Changing a minibinder against a Euryhalocaulis pyrophosphokinase

The starting design was a 74-residue minibinder that laid two helices against 2-amino-4-hydroxy-6-hydroxymethyldihydropteridine pyrophosphokinase from Euryhalocaulis. All structures and binding outcomes here were computed, and none was measured.

Target: MIIIALGGNRPFQGRPPEITLLKAIRALPEKGDVAVVARSGLWRSPAWPDPADPPYANAAARIETSLAPEALMTRLLEVEKAFGRDRAGEARWSSRTLDLDLIDYDGRTATGEHLTLPHPRAHKRAFVLAPVLDIAPEWSHPAHGRARSVLESLPGEARVGLSRLRLSPSQTHKRS

Starting design: SLLEEFEEFIEEFLENFFEILMALYNEMMKELKKGKKSPKEVLEEFMEDVDDLIDFYMEEFEKYMKEMEKRLKQ

In silico complex, binder last:
């Protein structure tokens, strides 16, 4: 399966990052050569390295495409630019308005200057694995095994503050 | 109880929805005060964002209701 991760922690054109992610998912199929097969819920994670920065919105999408992995990466970069380009001389902090990562492409392995498959850090990132499990609960990382087991084995620090917007993630929420 | 779980889900669902909706509303008001775009253009942009938000939350609600139906089967 082909899996894309989405993230952002800065407003784009005044809109919250959650809206940016939803609009980015809608933009993926606009040229007719990508189909979005499944979309995750919206997740929040603490910013790193400084958790005082705005929290990230995170999501994942499963897609189908005729694009080769390299062409798909080019398409993802085009979508990032569309959601991170301020016009008329505004400040250029936009690299954090939208990040699109290719997580897996049919279990392929590739190493190059512009593309590494599977994604080299996905297996260490709860904010990637949790949204991926929304859309692909049986997904196995080509090198690290079942994504659910990988997520469950991460240290607690890697999962601190990660929540799905639809569900309460912790009983500590319930003080009353 | 299943009722308490449903109530907690609905409360969190609505809380998250209104949080994002209020952020969109506040942006709309900022744009109206700036006066650089017509009020019609500003309202149309707001409604597009609200439509995207509603579509997302309706899909998530349907997923939840399907899961609840599975848990209620005899």
């Amino acid at each position: 399966m082909i899996i894309i991760a989405l993230g952002g922690n800065r407003p784009f054109q005044g809109r919250p990052p959650e809206i940016t992610l939803l609009k980015a998912i809608r933009a993926l199929p606009e040229k007719g050569d990508v189909a979005v097969v499944a979309r995750s819920g919206l997740w929040r994670s603490p910013a790193w390295p400084d958790p005082a920065d705005p929290p990230y919105a995170n999501a994942a999408a499963r897609i189908e495409t005729s694009l080769a992995p390299e062409a798909l990466m080019t398409r993802l970069l085009e979508v990032e630019k569309a959601f991170g380009r301020d016009r008329a001389g505004e400040a250029r902090w936009s690299s954090r308005t939208l990040d699109l990562d290719l997580i897996d492409y049919d279990g392929r392995t590739a190493t190059g200057e512009h593309l590494t498959l599977p994604h080299p850090r996905a297996h260490k990132r709860a904010f990637v694995l949790a949204p991926v499990l929304d859309i692909a609960p049986e997904w196995s990382h080509p090198a690290h095994g079942r994504a659910r087991s990988v997520l469950e084995s991460l240290p607690g620090e890697a999962r601190v503050g990660l929540s799905r917007l639809r569900l309460s993630p912790s009983q500590t929420h319930k003080r009353s | 109880s299943l009722l308490e779980e449903f109530e907690e889900f609905i409360e969190e669902f609505l809380e998250n929805f209104f949080e994002i909706l209020m952020a969109l509303y506040n942006e709309m008001m900022k744009e109206l005060k700036k006066g650089k775009k017509s009020p019609k253009e500003v309202l149309e942009e707001f409604m597009e964002d609200v439509d995207d938000l509603i579509d997302f939350y309706m899909e998530e609600f349907e997923k939840y209701m399907k899961e609840m139906e599975k848990r209620l089967k005899q």

The binder's first helix ran from the target's loop at Leu165 to Leu167, past Ile19, to another loop at Gly14 and Pro16. Its second helix set Phe56 near the target's Leu22 and Leu42, flanked by acidic residues facing arginines and a lysine. Each candidate was compared with the template, the best design up to that point.

The first candidate combined F56L and E60N. Phe56 had rested against the target's Leu22, Arg39, Gly41 and Leu42, while Glu60 formed salt bridges with its Arg39, Arg164 and Arg166. The variant was dropped, as it was predicted to bind worse. It could not be placed reliably, and either change could have been responsible.

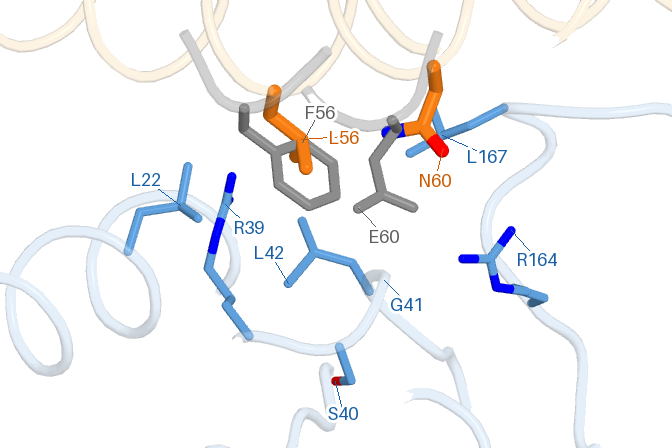
F56L and E60N near the target's Leu22, Arg39, Leu42 and Arg164, with old side chains gray, new ones orange and target residues blue. Throughout, dashed lines are the polar contacts of just the one model drawn; the text counts only contacts that most of the models share.

Next came E12L and F56M, replacing a glutamate that touched the target's Leu167 and the same phenylalanine. Predicted binding was weaker, and the binder's position was again uncertain. Flexible methionine may have been a poor substitute for a flat ring, though E12L could also have contributed.

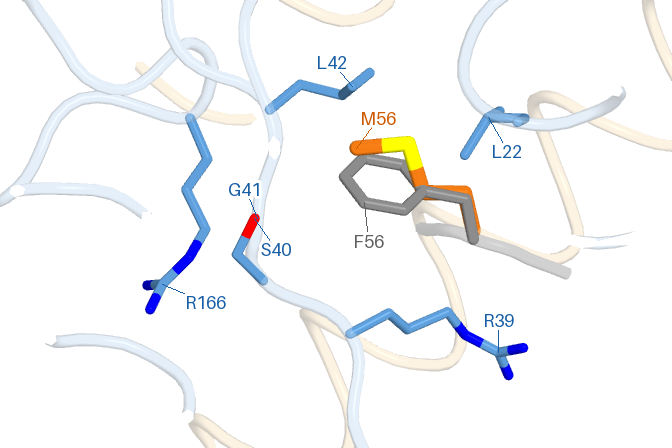
F56M beside the target's Leu22, Arg39, Gly41 and Leu42.

Another candidate joined F56L with E8F and L24M. Glu8 had no lasting target contact, and Leu24 lay against the target's Pro16 and Ile19. Our calculations indicated that the set disfavored complex formation. No dependable placement emerged, but the loss of Phe56 was common to all the candidates so far.

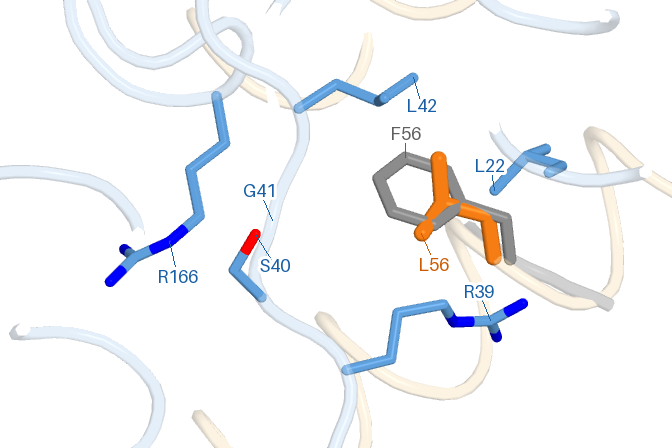
F56L among the target's Leu22, Arg39, Gly41 and Leu42.

E8K alone reversed the charge of the noncontacting Glu8. The complex was predicted to hold about as tightly as the template's, which was retained. Lys8 found no regular partner either, probably explaining the indifference.

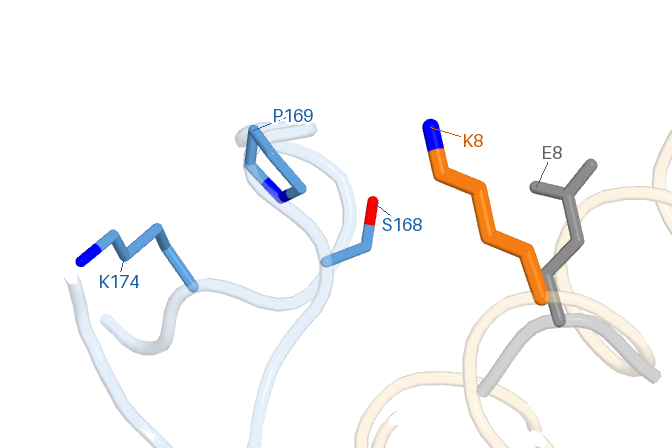
E8K with the target's Ser168, Pro169 and Lys174.

E27L and D52G were tried together. Glu27 had touched the target's Gly14, and Asp52 had made salt bridges with its Lys23 and Arg26. Predicted affinity was higher, and this became the template. Leu27 reached the target's Arg15 as well as Gly14, while Gly52 only grazed its Leu22 and Arg26. Added nonpolar contact may have outweighed the lost salt bridges, but the two changes were not separated.

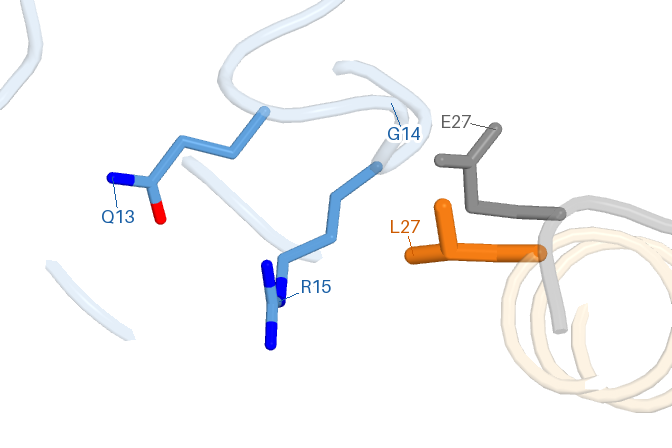
E27L beside the target's Gln13, Gly14 and Arg15.

E60Q neutralized a glutamate then paired with the target's Arg39 and Arg164. For this binder, the change was predicted to help binding, and it was carried forward. Gln60 only brushed the target's Arg39, Ser40 and Gly41, but the binder's Asp55 gained a salt bridge with Arg39 and its Glu59 settled against that arginine. Removing one of several clustered acids may have let the others engage better.

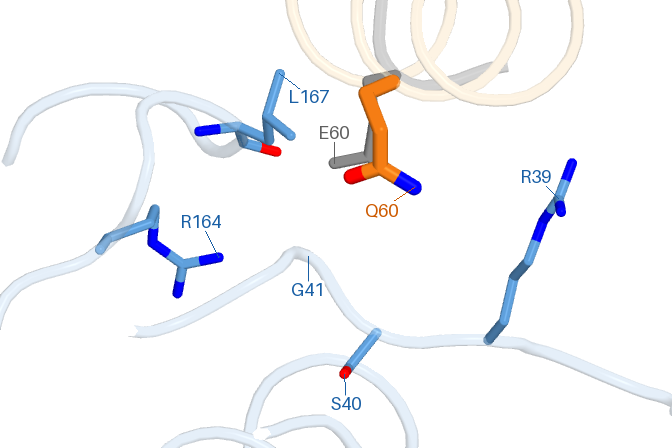
E60Q near the target's Arg39, Ser40, Gly41 and Arg164.

The next candidate carried L27F, K34E and F56L. Leu27 had touched the target's Gly14 and Arg15, Lys34 had no steady partner, and Phe56 held its original site. The variant was dropped, with far worse predicted binding. Phe27 added the target's Gln13, Glu34 stayed unengaged, and Leu56 lost the target's Gly41. Leucine plausibly underfilled the ring's site, although the other changes may have shared the cost.

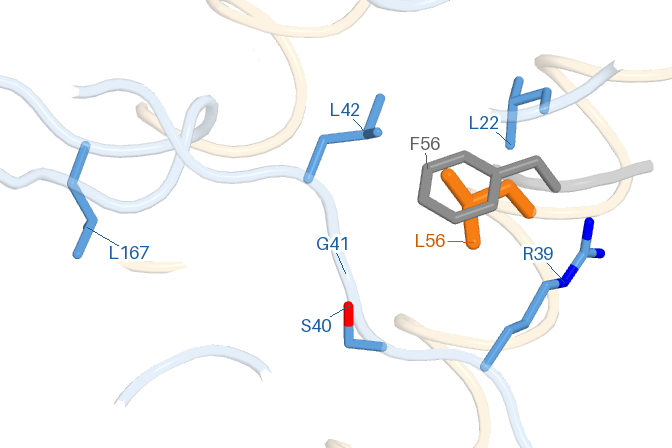
F56L with the target's Leu22, Arg39, Gly41 and Leu42.

Y64F removed the hydroxyl from a tyrosine with no consistent target contact. Predicted binding was about the same, and the template stood. Phe64 also stayed clear of the target, and a salt bridge lost elsewhere, between the binder's Glu45 and the target's Arg15, had no evident cost.

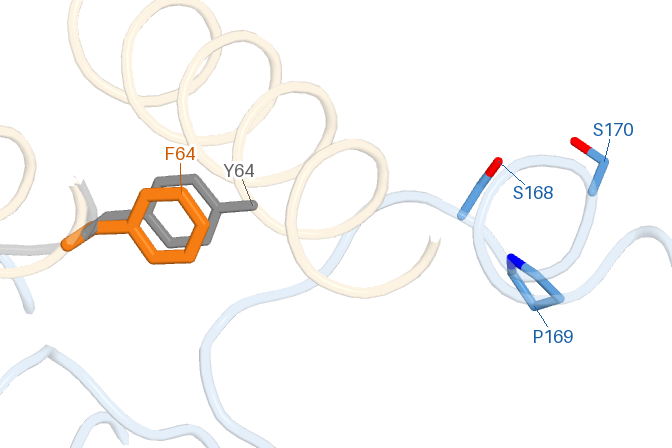
Y64F with the target's Ser168, Pro169 and Ser170.

E12L was then paired with L53W. Glu12 now lay against the target's Arg166, and Leu53 against its Ile19. Our calculations indicated that the pair was roughly neutral toward complex formation, so it was not adopted. Leu12 lost contact, while Trp53 spread over the target's Ile19, Leu22 and Leu42. The ring apparently fitted, and its gain may have offset the loss at position 12.

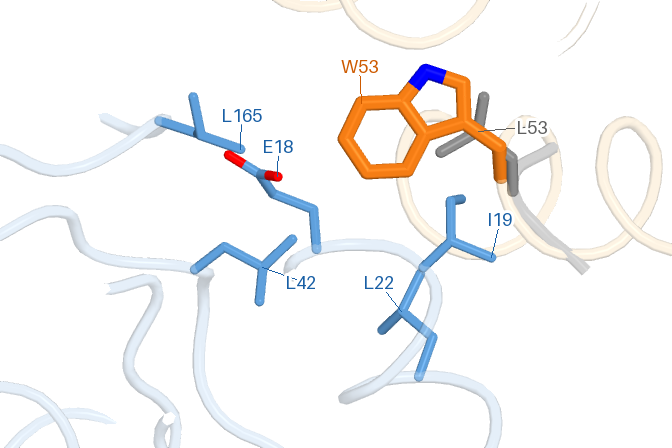
L53W against the target's Ile19, Leu22 and Leu42.

Y57L replaced another tyrosine that lacked a steady partner. The modelled complex was about as tight as the template's, and the change was set aside. Leu57 reached the target's Leu167, but the binder's Glu45 lost its bridge to Arg15. An extra hydrophobic contact did not guarantee a gain.

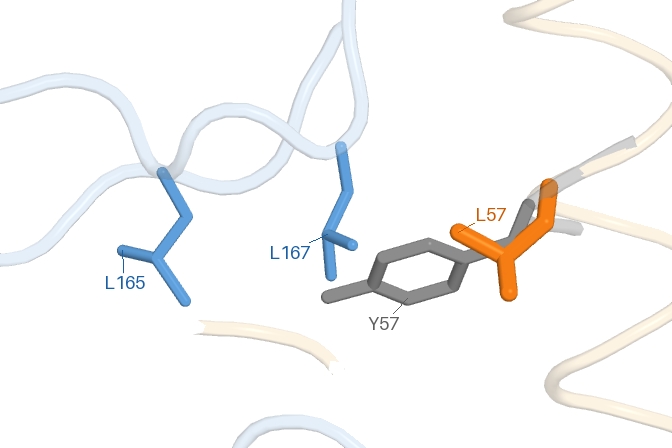
Y57L near the target's Leu165 and Leu167.

D55R reversed the charge of the aspartate paired with the target's Arg39. Afterward, predicted affinity was lower, and Asp55 stayed. Arg55 found no partner, the binder's Glu59 no longer lay against Arg39, and the Glu45 bridge disappeared. Repulsion between the two arginines was a likely cause.

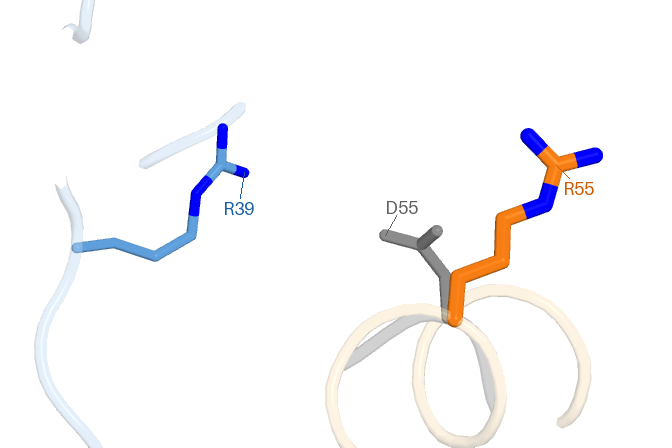
D55R with the target's Arg39.

G52L added a side chain where glycine had scarcely reached the target's Leu22 and Arg26. The change was predicted to help binding and entered the template. Leu52 nestled against the target's Leu22 and Lys23, and the binder's Glu48 gained a salt bridge with Arg26. Leucine probably filled a gap beside the hydrocarbon stem of the lysine, and it also suits a helix better than glycine does.

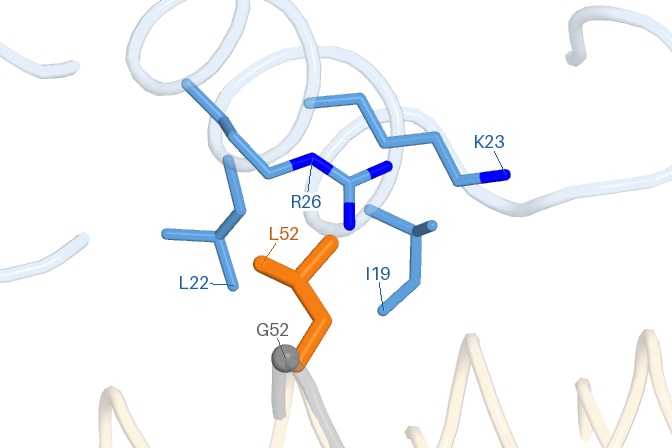
G52L among the target's Ile19, Leu22, Lys23 and Arg26.

E5D and E67D shortened two glutamates, neither in regular contact with the target. The variant brought no clear predicted gain or loss and was not kept. Asp5 skimmed the target's Leu167 and Asp67 its Pro169, contacts probably too faint to matter.

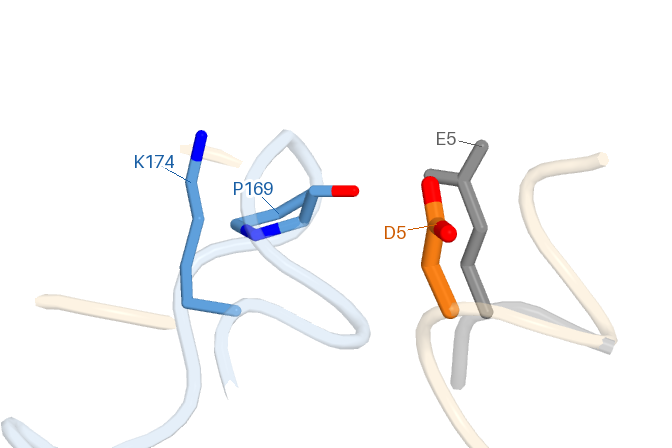
E5D near the target's Pro169 and Lys174.

E48Y, F56W and Q60S followed. Glu48 had paired with the target's Arg26, Phe56 now reached Leu167 besides its original partners, and Gln60 also touched Leu167. Predicted binding was weaker, so the template stood. Tyr48 leaned on the target's Lys23, and Ser60 hardly reached its Gly41. Trp56 hydrogen-bonded to the backbone of the target's Ser40 but lost Arg39 and Leu167. The whole binder shifted, perhaps to accommodate the larger ring, though no change was isolated.

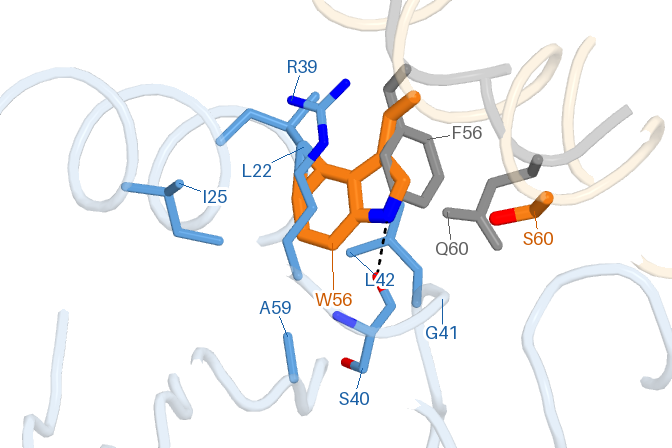
F56W and Q60S near the target's Leu22, Arg39, Ser40, Gly41 and Leu42.

E5D was also combined with N16Q and M47K. Glu5 and Met47 had no lasting contacts, while Asn16 lay against the target's Leu165 and Arg166. Our calculations indicated that the set favored complex formation, and it became the template. Asp5 met the target's Pro169 and Ser170, hydrogen-bonding to the serine's backbone. Gln16 made only faint contacts, and Lys47 none that persisted. The binder's Glu8 gained a salt bridge with the target's Arg166, and its Phe9 and Phe13 closed on Leu165. A better fit along this loop was the likely reason, but E5D had brought no gain alongside E67D and could not take sole credit.

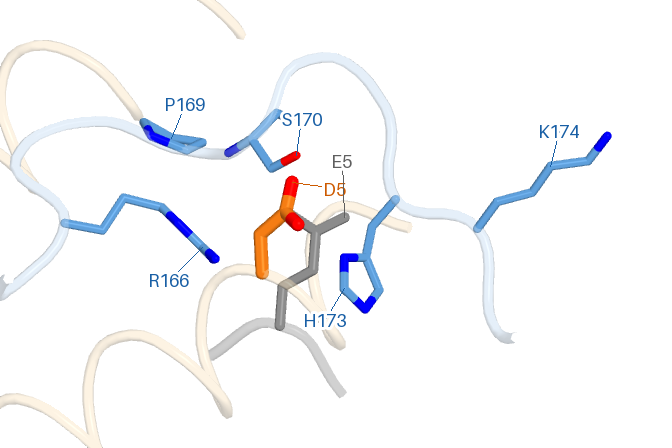
E5D near the target's Arg166, Pro169, Ser170 and His173.

Y64F was tried again, with Tyr64 now lying along the target's Leu167, Ser168 and Pro169. The complex was predicted to be about as tight as the template's, and tyrosine stayed. Phe64 lost those contacts, and the binder's Asp5 let go of the target's Ser170. The contacts did not explain why these losses were tolerated.

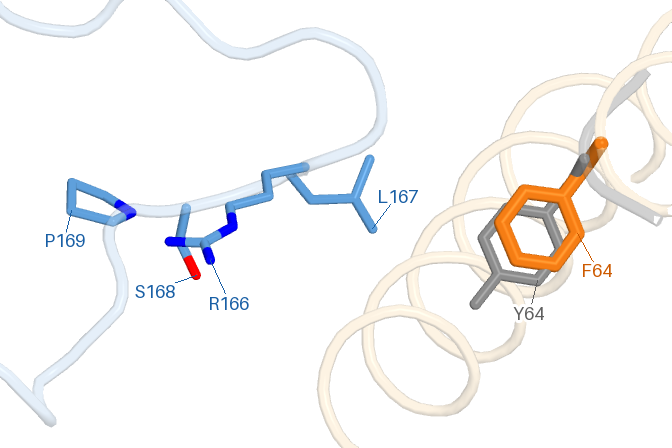
Y64F beside the target's Leu167, Ser168 and Pro169.

L24K put a charge in place of a leucine touching the target's Ile19. Predicted affinity was lower, and the change was discarded. Lys24 touched the target's Pro16 and Ile19 and hydrogen-bonded to its Gly14 backbone. However, the binder's Glu45 and Glu48 lost their salt bridges, and its Leu53 left Ile19. A positive charge on a nonpolar patch near the target's Arg15 probably cost more than the hydrogen bond returned.

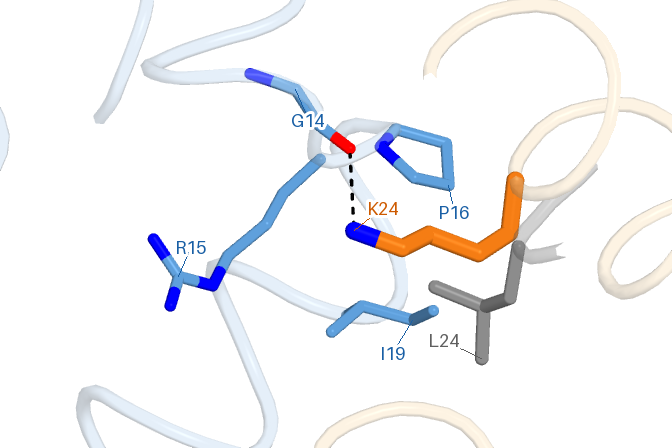
L24K among the target's Gly14, Arg15, Pro16 and Ile19.

The best design overall differed from the start by E5D, N16Q, E27L, M47K, D52L (by way of glycine) and E60Q. It was predicted to bind far better than the starting design, with a confidently modelled interface.

Final design: SLLEDFEEFIEEFLEQFFEILMALYNLMMKELKKGKKSPKEVLEEFKEDVDLLIDFYMEQFEKYMKEMEKRLKQ

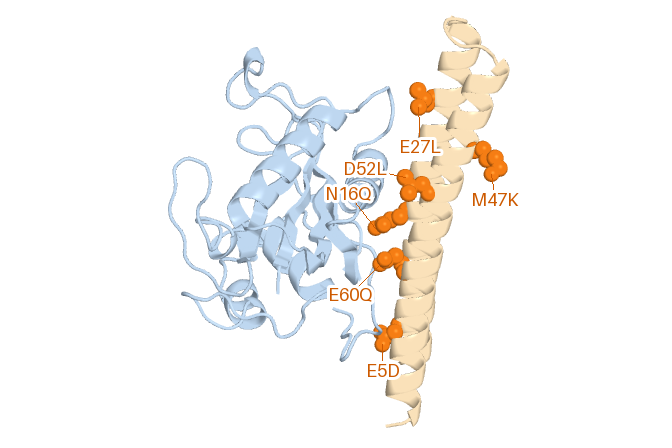
The final complex, with the target pale blue, the binder pale orange and side chains that differ from the start as orange spheres.

The predictions favored a nonpolar center, with the binder's Ile20, Leu24, Leu52, Leu53 and Phe56 covering the target's Ile19, Leu22 and Leu42, and Leu27 on the loop at Gly14. Phenylalanine looked best suited to position 56, since every candidate replacing it fared worse, though always alongside other changes. The target's loop from Leu165 to Ser170 was met by the binder's Phe9, Phe13 and Tyr64 and a hydrogen bond from Asp5, although the tyrosine's contacts appeared dispensable.

Around that center, the predictions favored acids at binder positions 8, 19, 45, 48, 49 and 59, facing the target's arginines and Lys23. Not every salt bridge was worth keeping, as the best design had leucine at 52 and neutral glutamine at 60. The changes to avoid were positive charges at 24 or 55 and, most likely, any replacement of Phe56 that was smaller, bulkier or more flexible.